# Fitting a nanobody to a DUF1893 protein

How does a binder grip a surface with few large side chains to hold? This site on a DUF1893 domain-containing protein from Prevotellaceae offers loops rich in glycine, alanine and proline, bordered by acidic residues. All structures and outcomes here are model predictions, so experiments might tell a different story.

Target sequence: MDKLISMLGHDGCRGVMRSPGGKTIVFRRRGVVDLFDAVTSHPDLTQGASVADKVIGLGAAFLLVKGGVAEVYAEVISQPAVSKLQDAGISLSYGKTVEHIINREGTGICPVEQLTSTAQSADEAWKLIKEFIKRNS

Starting nanobody: EVQLVESGGGQVETGGSLRLSCQASGSTIKINLRAWFRQRPGKEREFVATIFFRAGLTTYGSSVKGRFTISRDNAKSTVYLQMNSLKPEDTAVYYCYAFLPGPESWGQGTQVTVSS

Numbering runs sequentially along each chain, without an antibody scheme. Every replacement is in the binder, and each variant is built from and compared with the current lead, initially the starting nanobody.

## Variant 1

What's the verdict on p.Leu57Val in CDR2 with p.Tyr97Ala, p.Phe99Lys and p.Glu104Asp in CDR3? Unfavorable: predicted binding is far weaker.

In the lead, binder Tyr97 and Glu104 rest against target Pro20, and Tyr97 hydrogen-bonds to the target's Gly48 backbone. Binder Phe99 covers target Ala70 and Glu71, while Leu57 only grazes the target. The variant has no reliable pose. Removing both rings may cost too much packing, but no replacement is tested alone.

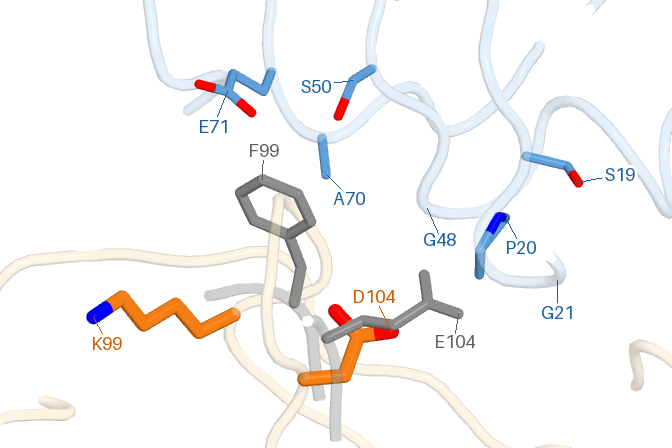
Binder p.Phe99Lys and p.Glu104Asp near target Pro20, Ala70 and Glu71, with old side chains gray, new ones orange and target residues blue. Dashes in these pictures mark polar contacts in a single prediction; the description keeps to bonds found in a majority of the models.

## Variant 2

Is binding impaired by CDR1's p.Leu33Phe with CDR2's p.Thr50Val, p.Phe52Trp and p.Thr59Ile? Yes, severely, in the prediction.

Binder Leu33 and Phe52 lie over the target's small loop residues, Thr50 hydrogen-bonds to target Gln47, and Thr59 brushes it. Valine cannot make that bond, and the larger rings might crowd the surface. No convincing complex emerges to separate these possibilities.

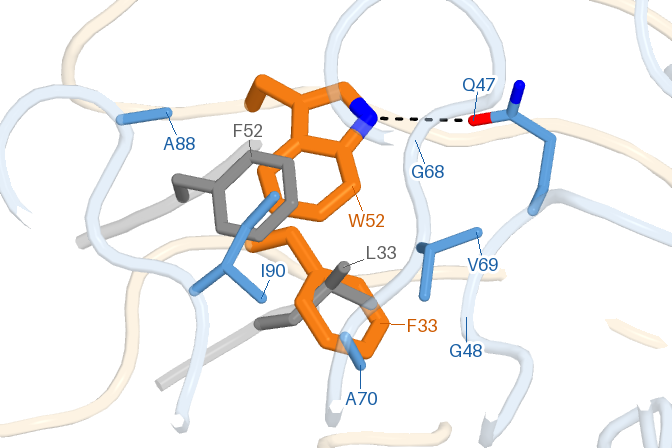
Binder p.Phe52Trp and p.Leu33Phe near target Gly48, Gly68, Ala70 and Ile90.

## Variant 3

Does p.Leu33Glu improve binding, or is it a liability? It's a major predicted liability.

Binder Leu33 sits on target Gly48 and Ala70, and with glutamate the pose becomes uncertain. Burying a charge against residues that cannot neutralize it is probably costly.

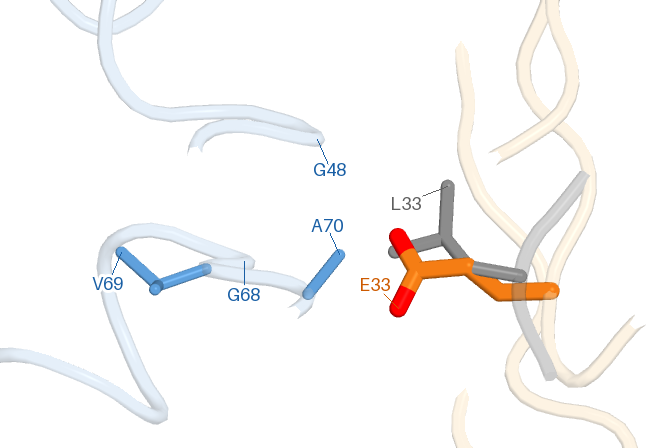
Binder p.Leu33Glu, overlaid on the earlier pose, near target Gly48 and Ala70.

## Variant 4

What's the verdict on p.Arg54Lys in CDR2 with p.Pro103Ile in CDR3? Favorable: predicted binding is stronger, and both enter the current lead.

Binder Arg54 has no lasting contact, whereas Lys54 hydrogen-bonds to the target's Gln86 backbone and leans on its Gly89. Neither residue at binder position 103 holds the target. Elsewhere, binder Phe37 takes up packing on target Pro20 as Glu104 loses it. Lysine's amine suits a backbone carbonyl and may explain the gain, although the pair is never separated.

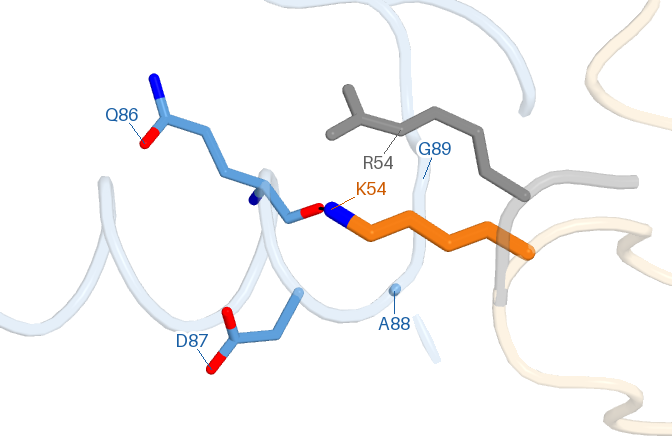
Binder p.Arg54Lys near target Gln86 and Gly89.

## Variant 5

Is binding impaired by p.Leu33Phe alone? Not at all; predicted binding is enhanced, and this becomes the current lead.

Binder Phe33 covers target Gly48 and Ala70 as leucine does, and binder Thr50 gains packing on target Gln47. The gain comes despite lost polar contacts, including hydrogen bonds from binder Asn32 and Tyr97. A flat, uncharged ring plausibly fits this shallow patch better. Variant 2 thus hides a replacement that can help.

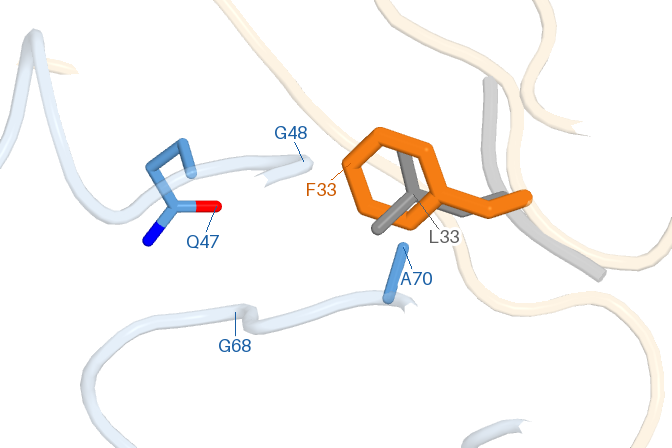
Binder p.Leu33Phe near target Gln47, Gly48 and Ala70.

## Variant 6

Do CDR1's p.Asn32Arg and CDR2's p.Phe52Gly improve binding, or are they a liability? Together they're a serious predicted liability.

In the lead, binder Asn32 hydrogen-bonds to the target's Gly89 backbone, and Phe52 spans target Gly68, Ala70 and Ile90. The variant finds no dependable placement. Glycine may leave a gap, arginine may be too long, or both.

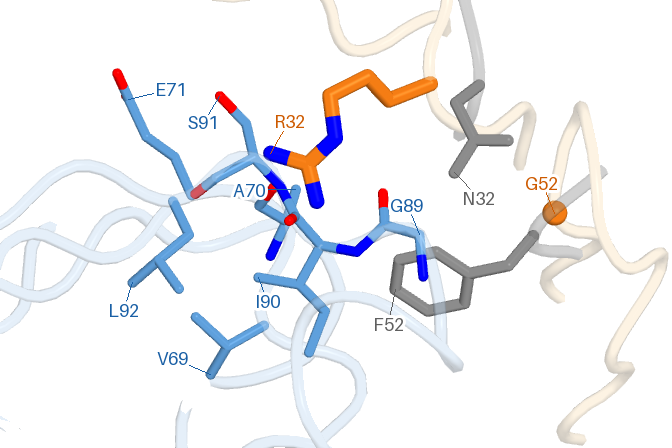
Binder p.Phe52Gly and p.Asn32Arg, overlaid on the earlier pose, near target Ala70, Gly89 and Ile90.

## Variant 7

What's the verdict on p.Ala55Lys in CDR2 with p.Tyr97Lys in CDR3? Unfavorable: computed binding is much weaker.

Binder Ala55 meets target Ala88, and Tyr97 meets target Pro20. With lysines, the model cannot settle on a complex. Charged chains seem poor partners for these nonpolar spots, though either could be responsible.

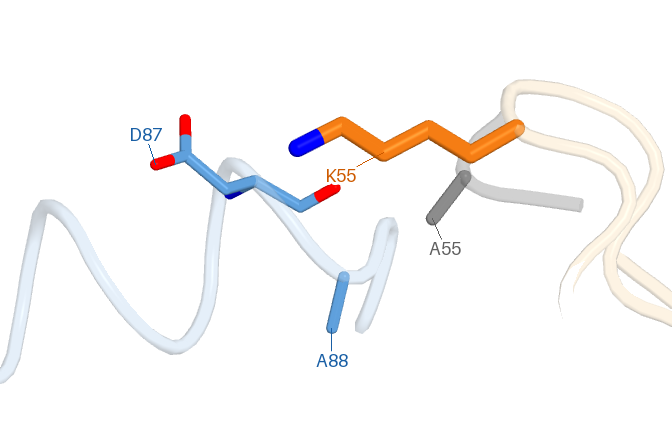
Binder p.Ala55Lys, overlaid on the earlier pose, near target Asp87 and Ala88.

## Variant 8

Is binding impaired by p.Phe99Leu? Yes, it is predicted to fall sharply.

Binder Leu99 keeps the contact with target Ala70 but loses phenylalanine's packing on target Glu71. Binder Gly102 gains a backbone hydrogen bond to that glutamate, while Glu104 loses a salt bridge to target Arg18. Greasiness alone appears insufficient here; a flat ring may be needed to cover both neighbors.

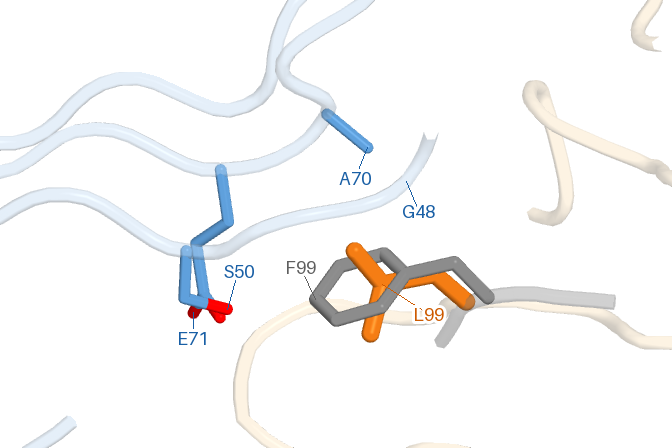
Binder p.Phe99Leu near target Ala70 and Glu71.

## Variant 9

Do CDR3's p.Tyr97Ile and p.Pro101Lys improve binding, or are they a liability? The model makes them a large liability.

Binder Tyr97 lies against target Pro20, while Pro101 only skims target Glu71 and Ser91. The variant's pose is unresolved. Aromatic rings stack well on proline, which isoleucine may fail to imitate, but losing the binder's own proline could also loosen CDR3.

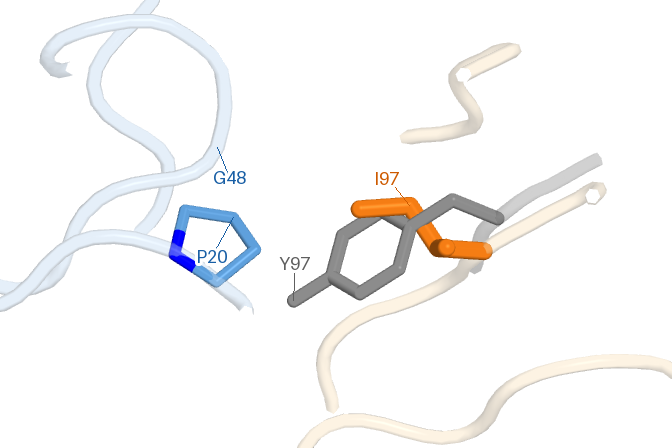
Binder p.Tyr97Ile near target Pro20 and Gly48.

## Variant 10

What's the verdict on p.Ala55Thr with p.Phe99Pro? Unfavorable: binding is expected to be far weaker.

Binder Thr55 still touches target Ala88, but Pro99, like leucine, keeps target Ala70 and loses Glu71. Binder Tyr97 regains its bond to target Gly48, while Phe47 loses its backbone bond to target Asp44. The missing aromatic ring is again a suspect, although threonine may contribute.

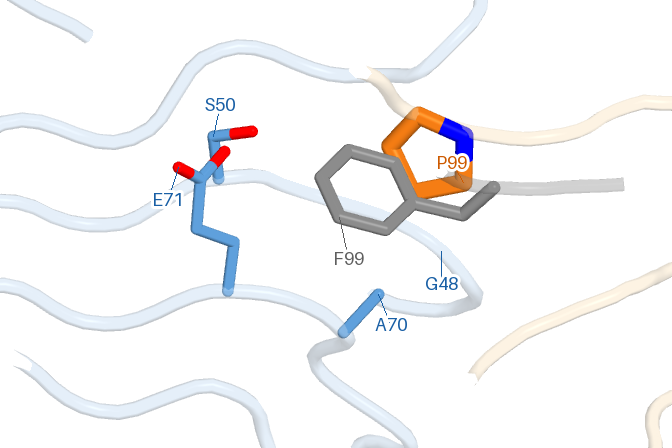
Binder p.Phe99Pro near target Ala70 and Glu71.

## Variant 11

Is binding impaired by p.Thr50Gln with p.Thr59Leu in CDR2? Yes, heavily, according to the model.

Both binder threonines nestle against target Gln47, and Thr50 hydrogen-bonds to it. No trustworthy pose survives their replacement. Glutamine can also form hydrogen bonds, so size or geometry may matter at either position.

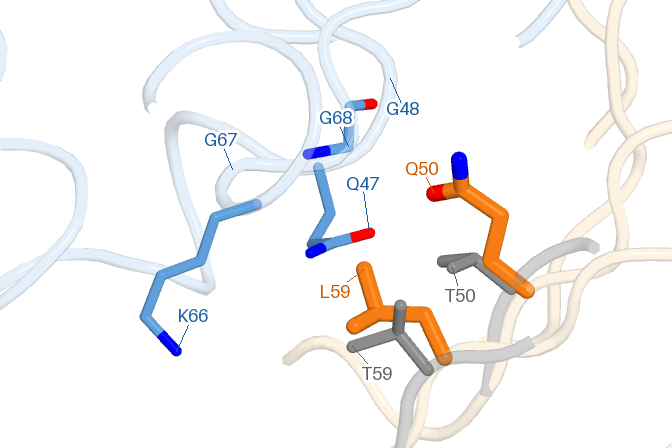
Binder p.Thr50Gln and p.Thr59Leu, overlaid on the earlier pose, near target Gln47 and Gly48.

## Variant 12

Do CDR2's p.Lys54Leu and p.Ala55Gly improve binding, or are they a liability? They're a liability, with weaker predicted binding.

Binder Leu54 preserves lysine's packing on target Gly89, but Gly55 gives up alanine's contact with target Ala88. The lost methyl group is a plausible cause, though the leucine cannot be cleared.

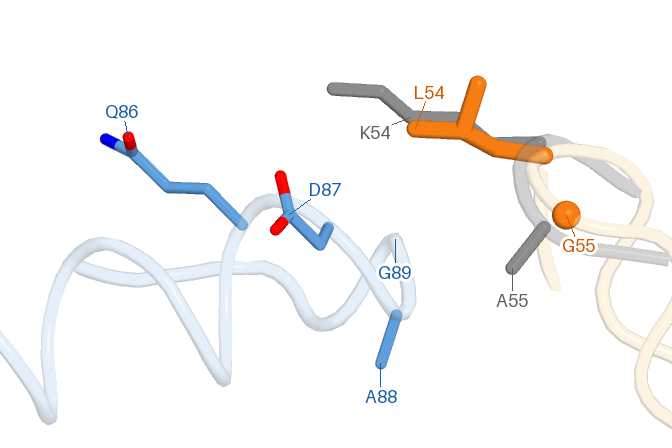
Binder p.Lys54Leu and p.Ala55Gly near target Ala88 and Gly89.

## Variant 13

What's the verdict on p.Phe52Trp alone? Unfavorable: modelled binding is far weaker.

Binder Trp52 keeps phenylalanine's contacts with target Gly68, Ala70 and Ile90 and adds Val69. However, binder Phe33 loses target Ala70, and binder Ala55 loses target Ala88. The larger ring seems to gain contact at its neighbors' expense, which may also bear on variant 2.

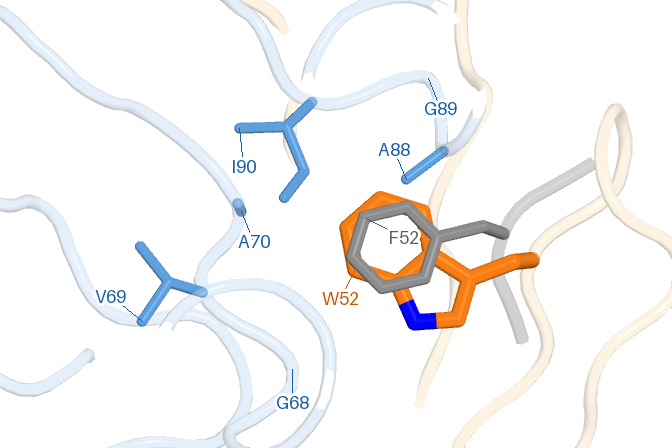
Binder p.Phe52Trp near target Gly68, Val69, Ala70 and Ile90.

## Variant 14

Is binding impaired by p.Glu104Ser in CDR3? Not at all; it is predicted to strengthen, and serine joins the current lead.

Binder Glu104 forms a salt bridge with target Arg18, whereas Ser104 makes no persistent contact. The contacts do not explain the gain, though exposed salt bridges often contribute little because water competes for both charges.

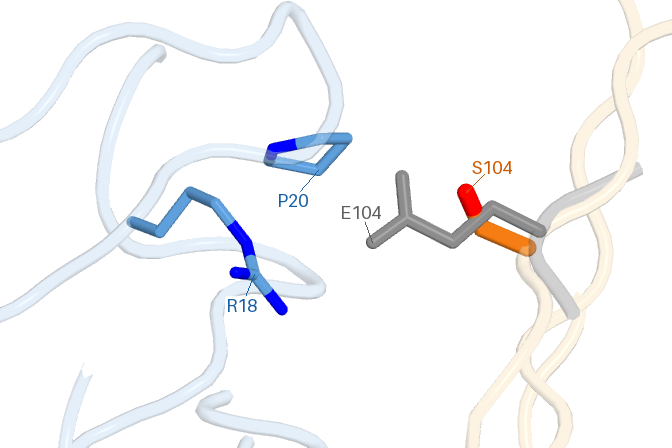
Binder p.Glu104Ser near target Arg18 and Pro20.

## Variant 15

Do CDR2's p.Phe53Met, p.Gly56Asp and p.Thr58Ile, with CDR3's p.Phe99His, improve binding, or are they a liability? They improve predicted binding, and all carry forward.

These CDR2 positions have no stable target contact before or after. Binder His99 covers target Ala70 and Glu71 as phenylalanine does, and adds a hydrogen bond to the glutamate. Binder Asn32 regains its bond to the target's Ala70 backbone, and Phe33 extends onto target Gln47 and Gly68. A flat ring that also donates a hydrogen bond is an attractive explanation, but histidine is not tested alone.

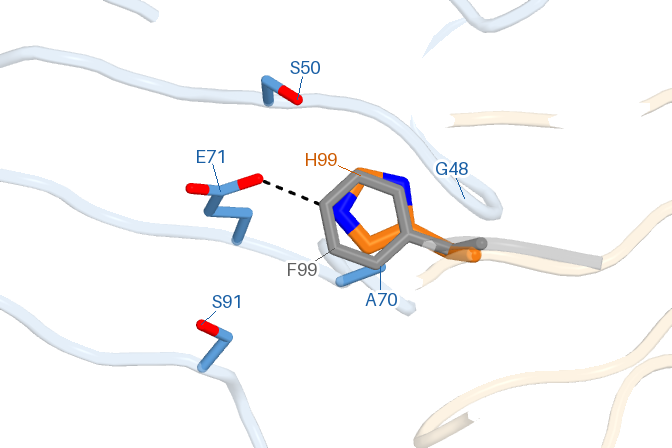
Binder p.Phe99His near target Ala70, Glu71 and Ser91.

## What this target wants

Variant 15 is the best design overall, with a confidently modelled interface and far better predicted binding than the start.

Final nanobody: EVQLVESGGGQVETGGSLRLSCQASGSTIKINFRAWFRQRPGKEREFVATIFMKADLITYGSSVKGRFTISRDNAKSTVYLQMNSLKPEDTAVYYCYAHLPGISSWGQGTQVTVSS

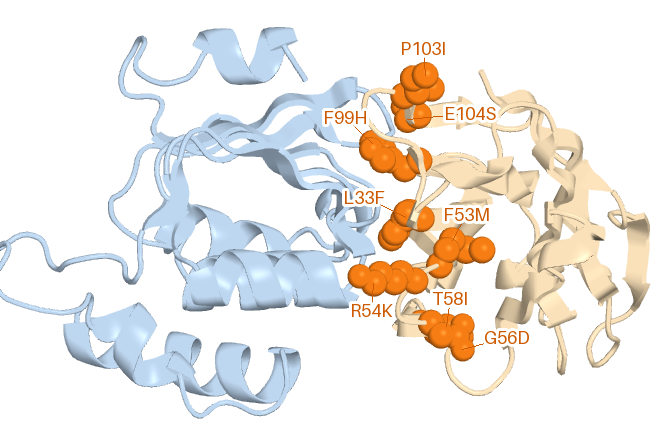
The final complex, with the target pale blue, the binder pale orange and side chains that differ from the start as orange spheres.

The predictions favor flat rings of the right size over the target's small residues. Binder Phe33 covers target Gly48 and Ala70, and Phe52 covers target Gly68, Val69 and Ile90. Binder Tyr97 and framework Trp106 meet target Pro20. At binder position 99, the favored side chains are aromatic ones spanning target Ala70 and Glu71, with histidine adding a hydrogen bond.

Around these rings, the favored design pairs binder Asn32 and Lys54 with the target's backbone, Thr50 with target Gln47, and Ala55 with target Ala88. Framework Phe47 holds target Asp44 through a backbone hydrogen bond. Most of these preferences rest on grouped replacements or contacts alone.

The clearest things to avoid, according to the predictions, are glutamate at binder position 33, tryptophan at 52 and leucine at 99, while serine beats the salt-bridging glutamate at 104. Every variant replacing Tyr97 or Thr50 also fares badly, though always alongside other replacements.